# Reading a nanobody interface on a DUF2750 protein

The target is a DUF2750 domain-containing protein from Gammaproteobacteria, or possibly one domain of it.

Target sequence: MSKLTSDIQANLELFVAETQQSKLVWGMRNEEGWLSCDSTEFENSEVMPFWSSKEDAQTHNVEEWSDFEVLEIPLDIFVEDWLLTLAEDGVLVGTNWNSQLEGKELEPSDLAKMYLD

Starting nanobody: QVQLQESGGGLVQAGGSLRLSCAASGNISNSFIVGWYRQAPGKERELVASITGSGSTYYADSVKGRFTISRDNAKNTVYLQMNSLKPEDTAVYYCAAISIFDWTYSGSDASGWAYWGQGTQVTVSS

A model of the two together, with the target as the first chain:
């Protein structure tokens, strides 16, 4: 049962807490690559969404995203390699977007800082 | 475009050491995992070791404790230090690279790696 709500900040905090416990991050990938979307906050910017549980990612495996597969990423690789690469590519990260696709869009470096404290 | 070239192979007696180098042309960014595969005659390629841009490593059980992979991003080069070599280490050793974004399941699946070197022969005599 999903713990995600309309409280976007709480969903971000849950992302950090659950990934630290499980040591896993979940994303969605198809044959063409990992899911990315246009940013709602910045023109000409992409956002790559991630979830802290498999179940919460799977709620989005429908309609236009039905050809995606939900896949795990080890947390240490996510923080140390993925976030750095996404920052270099100018790609934002989405964390625990709820069933209405509402959620934070963060600079990768800002998300990475949440794991340093 | 990334091109990989291995060097450092050769003939060595059992118990000896070799250091393989994998030099990349073009920019291998931190987004690439680099791995060493080997293929003995009549066998399938197997992943021996891999290293991420941040330096996280993997080793096959058969080489753990004897082989060390390292990465010098400034020189675009990955090294495989091979110690305590055994005759069963005899193989052609291949350098391979894959984008972190193509990493989905296991670094052992050779079909997913985007770039391969031509290979360097390592022969360990008894």
């Amino acid at each position: 049962m999903s713990k995600l709500t309309s409280d976007i900040q709480a969903n971000l905090e849950l992302f950090v807490a659950e990934t630290q416990q499980s040591k896993l991050v979940w994303g969605m990938r198809n044959e063409e690559g990992w899911l990315s979307c246009d940013s709602t906050e910045f023109e000409n910017s992409e956002v790559m969404p991630f979830w802290s549980s498999k179940e919460d990612a799977q709620t989005h495996n429908v309609e236009e995203w039905s050809d995606f597969e939900v896949l795990e990423i080890p947390l240490d690789i996510f923080v140390e390699d993925w976030l750095l690469t996404l920052a270099e590519d100018g790609v934002l990260v989405g964390t625990n977007w709820n069933s209405q696709l509402e959620g934070k869009e963060l600079e990768p470096s800002d998300l990475a800082k949440m794991y340093l404290d | 475009q990334v091109q990989l070239q291995e060097s450092g192979g050769g003939l060595v007696q059992a118990g000896g050491s070799l250091r393989l180098s994998c030099a990349a042309s073009g920019n291998i960014s931190n987004s690439f995992i680099v791995g060493w595969y080997r293929q003995a005659p009549g066998k399938e390629r197997e992943l021996v070791a891999s290293i991420t841009g941040s330096g996280s490593t993997y080793y096959a059980d058969s080489v753990k404790g004897r082989f060390t992979i390292s990465r010098d991003n400034a020189k675009n080069t990955v090294y495989l230090q091979m110690n305590s070599l055994k005759p069963e280490d005899t193989a052609v050793y291949y350098c391979a690279a894959i984008s972190i974004f193509d990493w989905t399941y296991s670094g052992s699946d050779a079909s997913g790696w985007a770039y391969w070197g031509q290979g360097t022969q390592v022969t360990v005599s008894s």

The site includes an acid-rich helical stretch from target Asp76 to Asp89, with nearby strand and loop residues such as Arg29, Trp34 and Pro74. Nanobody numbering is sequential. Every structure and binding outcome here comes from computation, not experiment. Each variant is compared with the incumbent, the best design so far.

## 1. S31Y and F101I

Is predicted binding diminished in the S31Y/F101I variant?

Result: Yes, greatly. Binder Ser31 in CDR1 rests against target Thr85, while Phe101 in CDR3 nestles among Trp34, Trp82, Thr85 and Leu86. The variant has no reliable pose. Losing the aromatic ring may matter, but the edits cannot be separated.

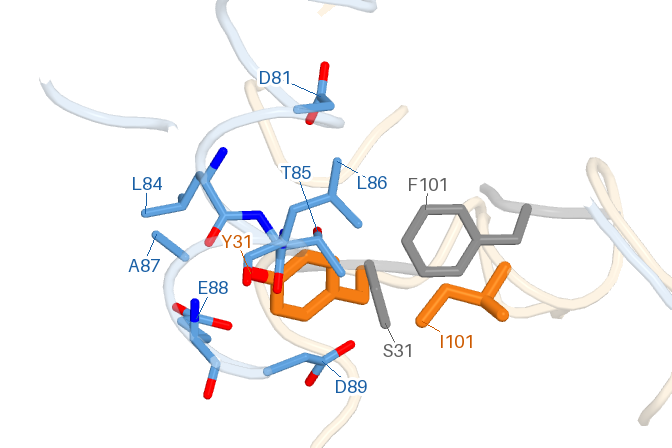
S31Y and F101I overlaid on the incumbent's pose near target Thr85 and Leu86, with old side chains gray, new ones orange and target residues blue. Throughout, dashed lines are the polar contacts of just the one model drawn; the text counts only contacts that most of the models share.

## 2. G53T

Is G53T expected to help binding, hinder it, or neither?

Result: It hinders. The backbone of binder Gly53 in CDR2 hydrogen-bonds to target Asp81. Threonine leaves the pose uncertain, perhaps because its branched side chain restricts the loop's shape.

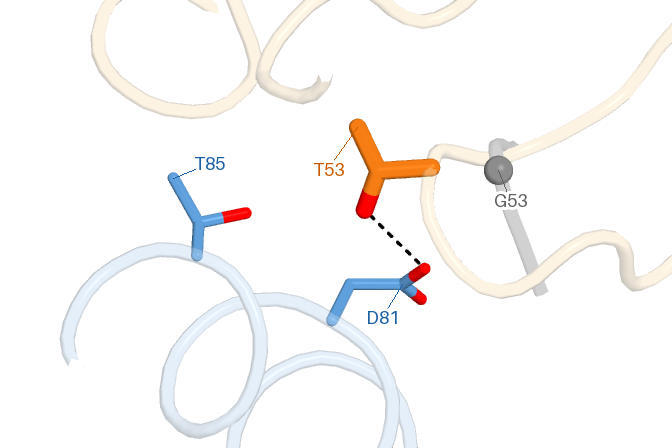
G53T beside target Asp81 and Thr85.

## 3. T52H, G53Y and S54N

Would the T52H/G53Y/S54N variant be preferred over the incumbent?

Result: No, the incumbent is predicted to bind far better. All three original binder residues hydrogen-bond to target Asp81, and Ser54 also bonds to Glu80. Enlarging them together plausibly disrupts this network; no dependable pose emerges.

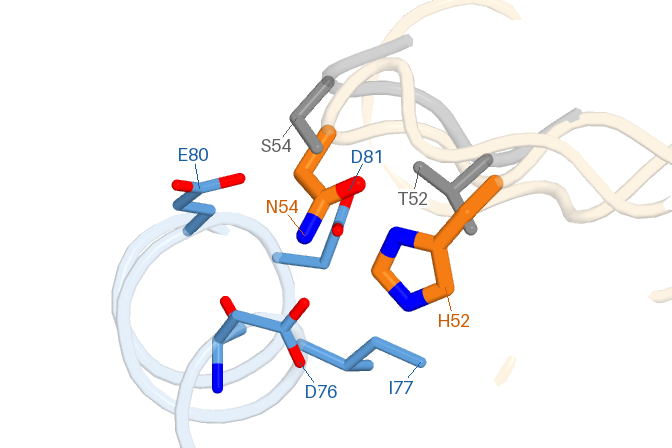
T52H and S54N overlaid on the incumbent's pose near target Glu80 and Asp81.

## 4. T52H, F101M and T104Y

Do T52H, F101M and T104Y together diminish modelled binding?

Result: Yes, sharply. The binder gives up Thr52, which bonds to target Asp81, along with the Phe101 ring and Thr104, which only grazes Arg29. Without a trustworthy pose, no single edit can be blamed.

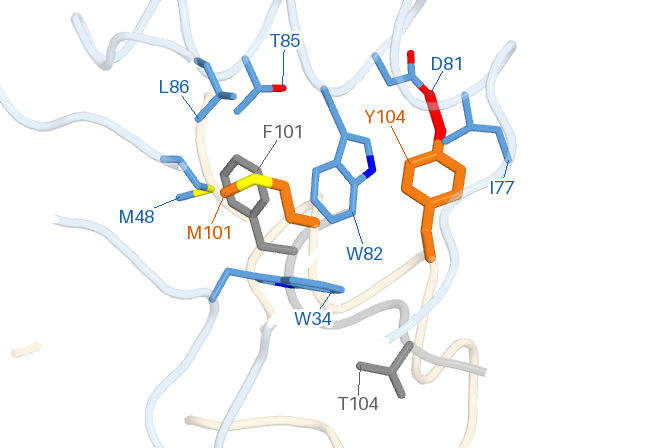
F101M and T104Y with target Trp34, Ile77, Trp82 and Leu86.

## 5. S31N and I100T

What is the predicted verdict on S31N with I100T: help, hindrance or neither?

Result: A large hindrance. Binder Ser31 touches target Thr85, and Ile100 lies against Asp81 and Trp82. Smaller, polar threonine may cover the tryptophan poorly, though Asn31 could also contribute. The variant's placement is unresolved.

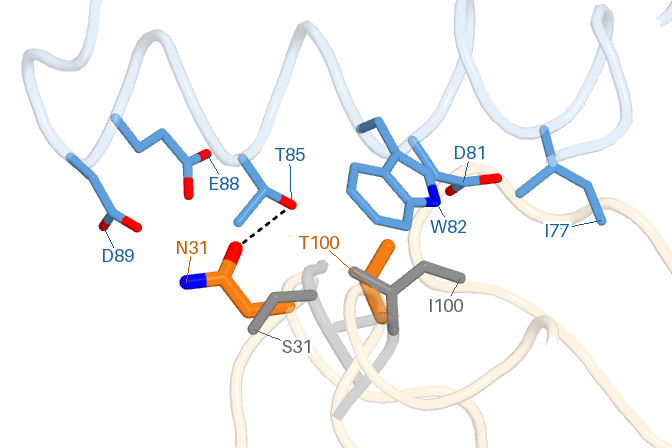
I100T and S31N near target Asp81, Trp82 and Thr85.

## 6. S54E

Would the S54E variant be favored for engaging the target?

Result: No, its computed binding is far worse. Binder Ser54 hydrogen-bonds to target Glu80 and Asp81. Glutamate replaces a hydroxyl donor with a negative charge beside two acids, a likely reason that no convincing pose is found.

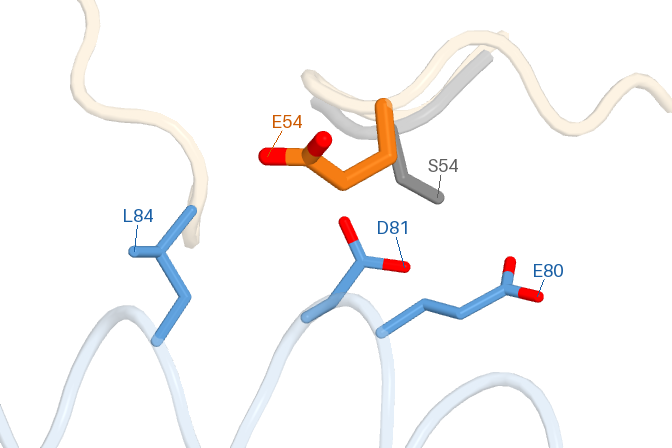
S54E overlaid on the incumbent's pose beside target Glu80 and Asp81.

## 7. D102P

Is predicted binding diminished in the D102P variant?

Result: Yes, severely. Binder Asp102 forms a salt bridge with target Arg29. Proline removes that charge, but also loses a backbone NH and constrains CDR3 beside Phe101, which may matter more. The pose becomes uncertain.

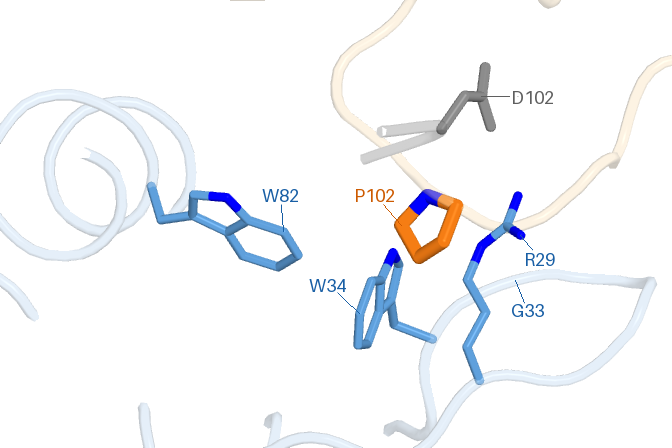
D102P overlaid on the incumbent's pose near target Arg29 and Trp34.

## 8. S31D and I100P

Should S31D with I100P help or hinder binding, or do neither?

Result: A large hindrance is predicted, with no reliable pose. Binder Ser31, beside target Thr85, becomes an acid near an acidic helix, while proline replaces Ile100 against Asp81 and Trp82. Either repulsion or loop distortion could be responsible.

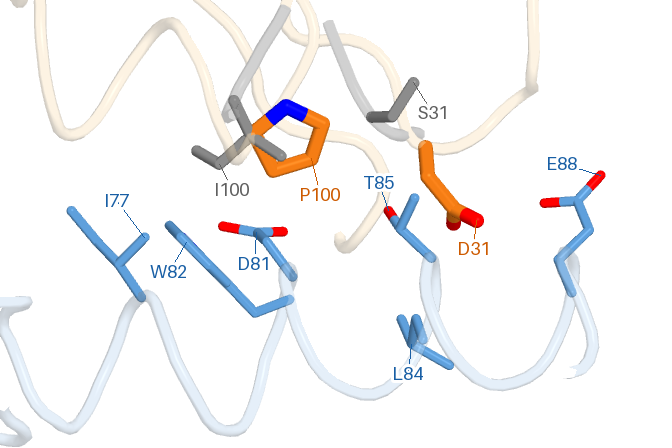
I100P and S31D near target Asp81, Trp82, Thr85 and Glu88.

## 9. S56H

Would the S56H variant be preferred over the incumbent?

Result: Yes, it is predicted to bind better. Binder Ser56 in CDR2 scarcely reaches target Glu80. Histidine hydrogen-bonds to it and packs against Asp76 and Ile77, so a longer, polar ring appears to suit this spot. S56H is carried forward.

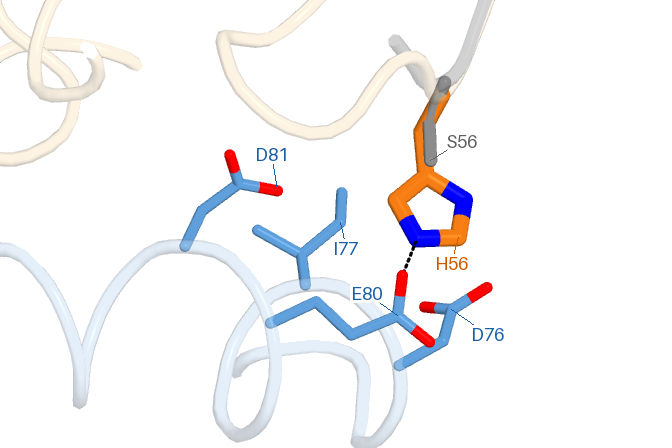
S56H with target Asp76, Ile77 and Glu80.

## 10. S29N, G53R and F101I

Do S29N, G53R and F101I together diminish modelled binding?

Result: Yes. Binder position 29 makes no lasting contact either way. Arg53 keeps the backbone bond to target Asp81 and reaches Leu84, so a side chain can fit here. Ile101 retains its backbone bond to Trp34 but packs only against Trp82, losing side-chain contact with Trp34, Thr85 and Leu86. That loss may outweigh new packing by binder Ile100 and Thr104, although no edit is isolated.

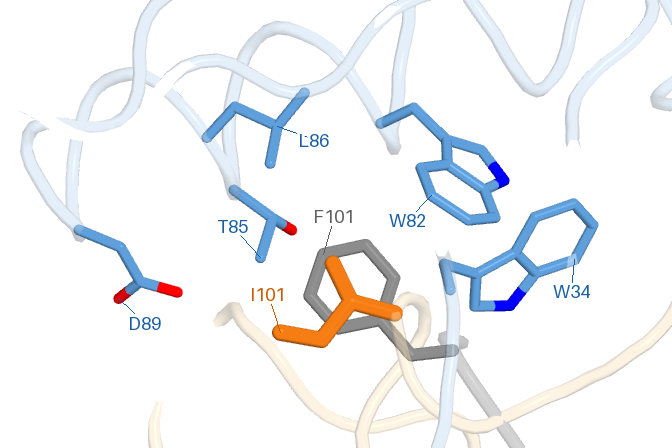
F101I among target Trp34, Trp82, Thr85 and Leu86.

## 11. F101Y

Is F101Y a predicted help, a hindrance, or neither?

Result: A help. Binder Tyr101 no longer packs against target Trp34, but keeps its backbone bond there and its contacts with Trp82, Thr85 and Leu86. It adds a hydrogen bond to Asp89, presumably through the hydroxyl, while binder Ile100 gains contact with Thr85. A ring with a polar tip seems to match this acid-edged hydrophobic patch. F101Y is kept.

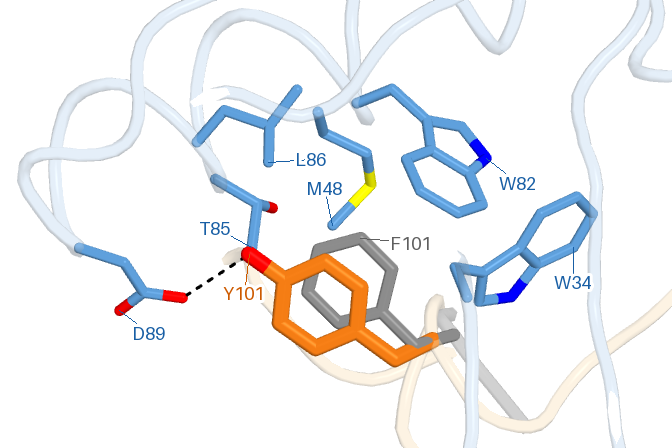
F101Y with target Trp34, Trp82, Leu86 and Asp89.

## 12. Y105Q

Would the Y105Q variant be favored for engaging the target?

Result: No, the two are expected to bind about equally. Binder Tyr105 in CDR3 lies against target Glu72 and Pro74. Glutamine keeps only Pro74, and binder His56 loses packing with Glu80. The ring appears dispensable, but the incumbent stays.

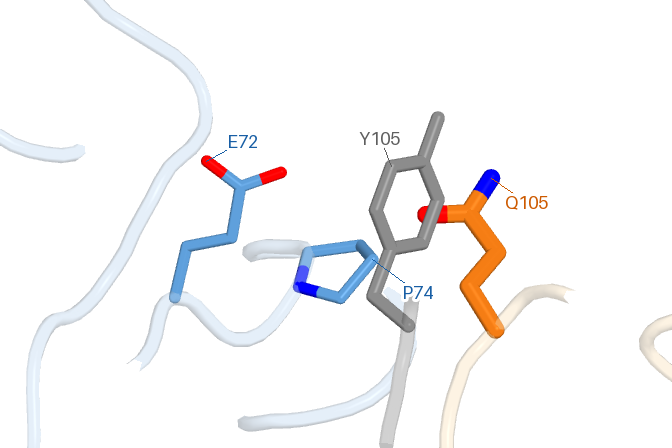
Y105Q beside target Glu72 and Pro74.

## 13. I100L and S106Y

Is predicted binding diminished in the I100L/S106Y variant?

Result: No, it is enhanced. Binder Leu100 touches target Asp81, Trp82 and Thr85, as isoleucine does, and position 106 has no persistent contact before or after. Binder Tyr101 gains packing against Asp89, while the Asp102 salt bridge to target Arg29 disappears. These contacts do not clearly explain the gain. Both edits are kept.

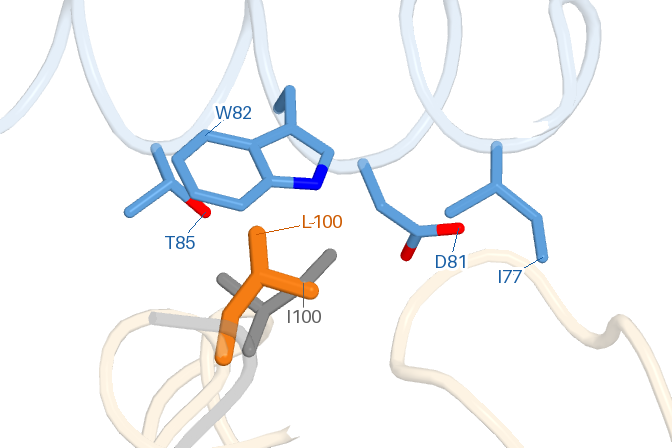
I100L against target Asp81, Trp82 and Thr85.

## 14. D102K and G107D

What is the computed verdict on D102K with G107D: help, hindrance or neither?

Result: A help. Binder Asp102 now only brushes target Arg29, whereas Lys102 makes a backbone hydrogen bond to it. Position 107 forms no stable contact either way. Binder Tyr101 trades its earlier backbone bonds to Arg29 and Trp34 for a backbone-to-backbone bond with Trp34. Binder Trp103 also bonds to Trp34, and Thr104 packs against Arg29. The gain may reflect a reseated CDR3, and both edits go forward.

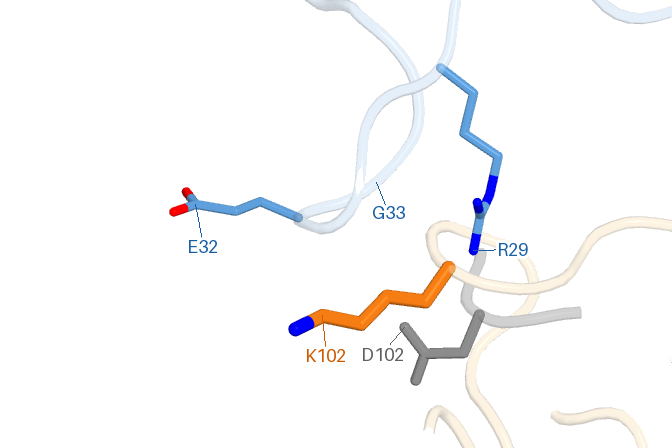
D102K near target Arg29, Glu32 and Gly33.

## 15. S54K

Would the S54K variant be preferred over the incumbent?

Result: No, the incumbent is predicted to bind better. Binder Lys54 packs against target Glu80 and Asp81 and keeps the backbone bond to Asp81, but loses serine's side-chain bond. With glutamate also unfavorable, a short hydroxyl seems to suit this position better than either charge.

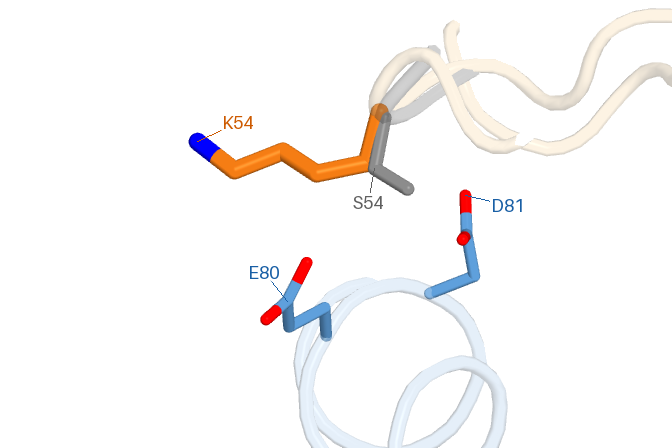
S54K beside target Glu80 and Asp81.

## 16. T104D, Y105K and S108T

Do T104D, Y105K and S108T together diminish modelled binding?

Result: No, they enhance it. Binder Asp104 packs against target Arg29, as threonine does. Lys105 keeps Pro74 but loses tyrosine's contact with Ile77, and position 108 has no consistent contact in either design. An acid near Arg29 and a lysine facing an acidic target may improve electrostatics, but no new salt bridge confirms this. All three edits are kept.

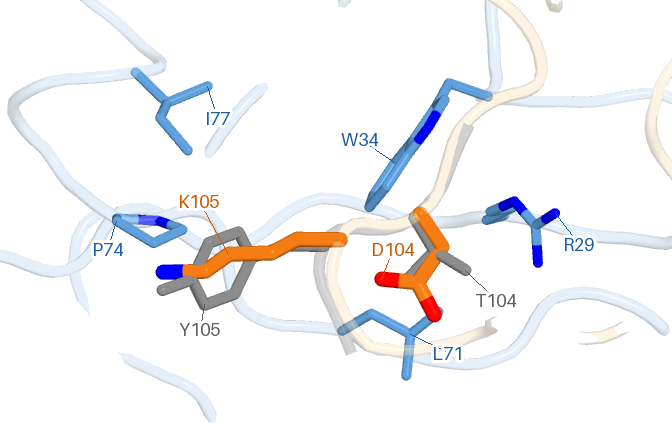
T104D and Y105K near target Arg29, Pro74 and Ile77.

## What this target wants

The best design carries S56H, I100L, F101Y, D102K, T104D, Y105K, S106Y, G107D and S108T. It has a confidently modelled interface and is predicted to bind far better than the start.

Final nanobody: QVQLQESGGGLVQAGGSLRLSCAASGNISNSFIVGWYRQAPGKERELVASITGSGHTYYADSVKGRFTISRDNAKNTVYLQMNSLKPEDTAVYYCAAISLYKWDKYDTDASGWAYWGQGTQVTVSS

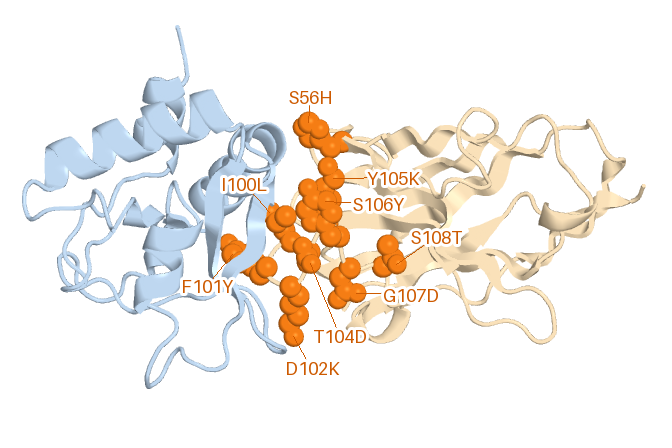
The final complex, with the target pale blue, the binder pale orange and changed side chains as orange spheres.

In CDR2, the predictions favor small residues, Thr52, Gly53 and Ser54, hydrogen-bonding to target Asp81, with His56 reaching Glu80. In CDR3, they favor an aliphatic residue at 100 against target Trp82, and tyrosine at 101 to cover the hydrophobic patch and bond to Asp89.

Binder positions 101 to 103 supply backbone hydrogen bonds to target Trp34 and Arg29, and the original salt bridge appears unnecessary. Position 105 tolerates polar side chains against Pro74. In the final model, binder Tyr106 also hydrogen-bonds to target Glu72.

The predictions argue against threonine at binder position 53, either charge at 54, and proline at 102. Replacing Ser31 or Thr52, putting threonine or proline at 100, and removing the ring at 101 also look risky, though these were tried only alongside other edits.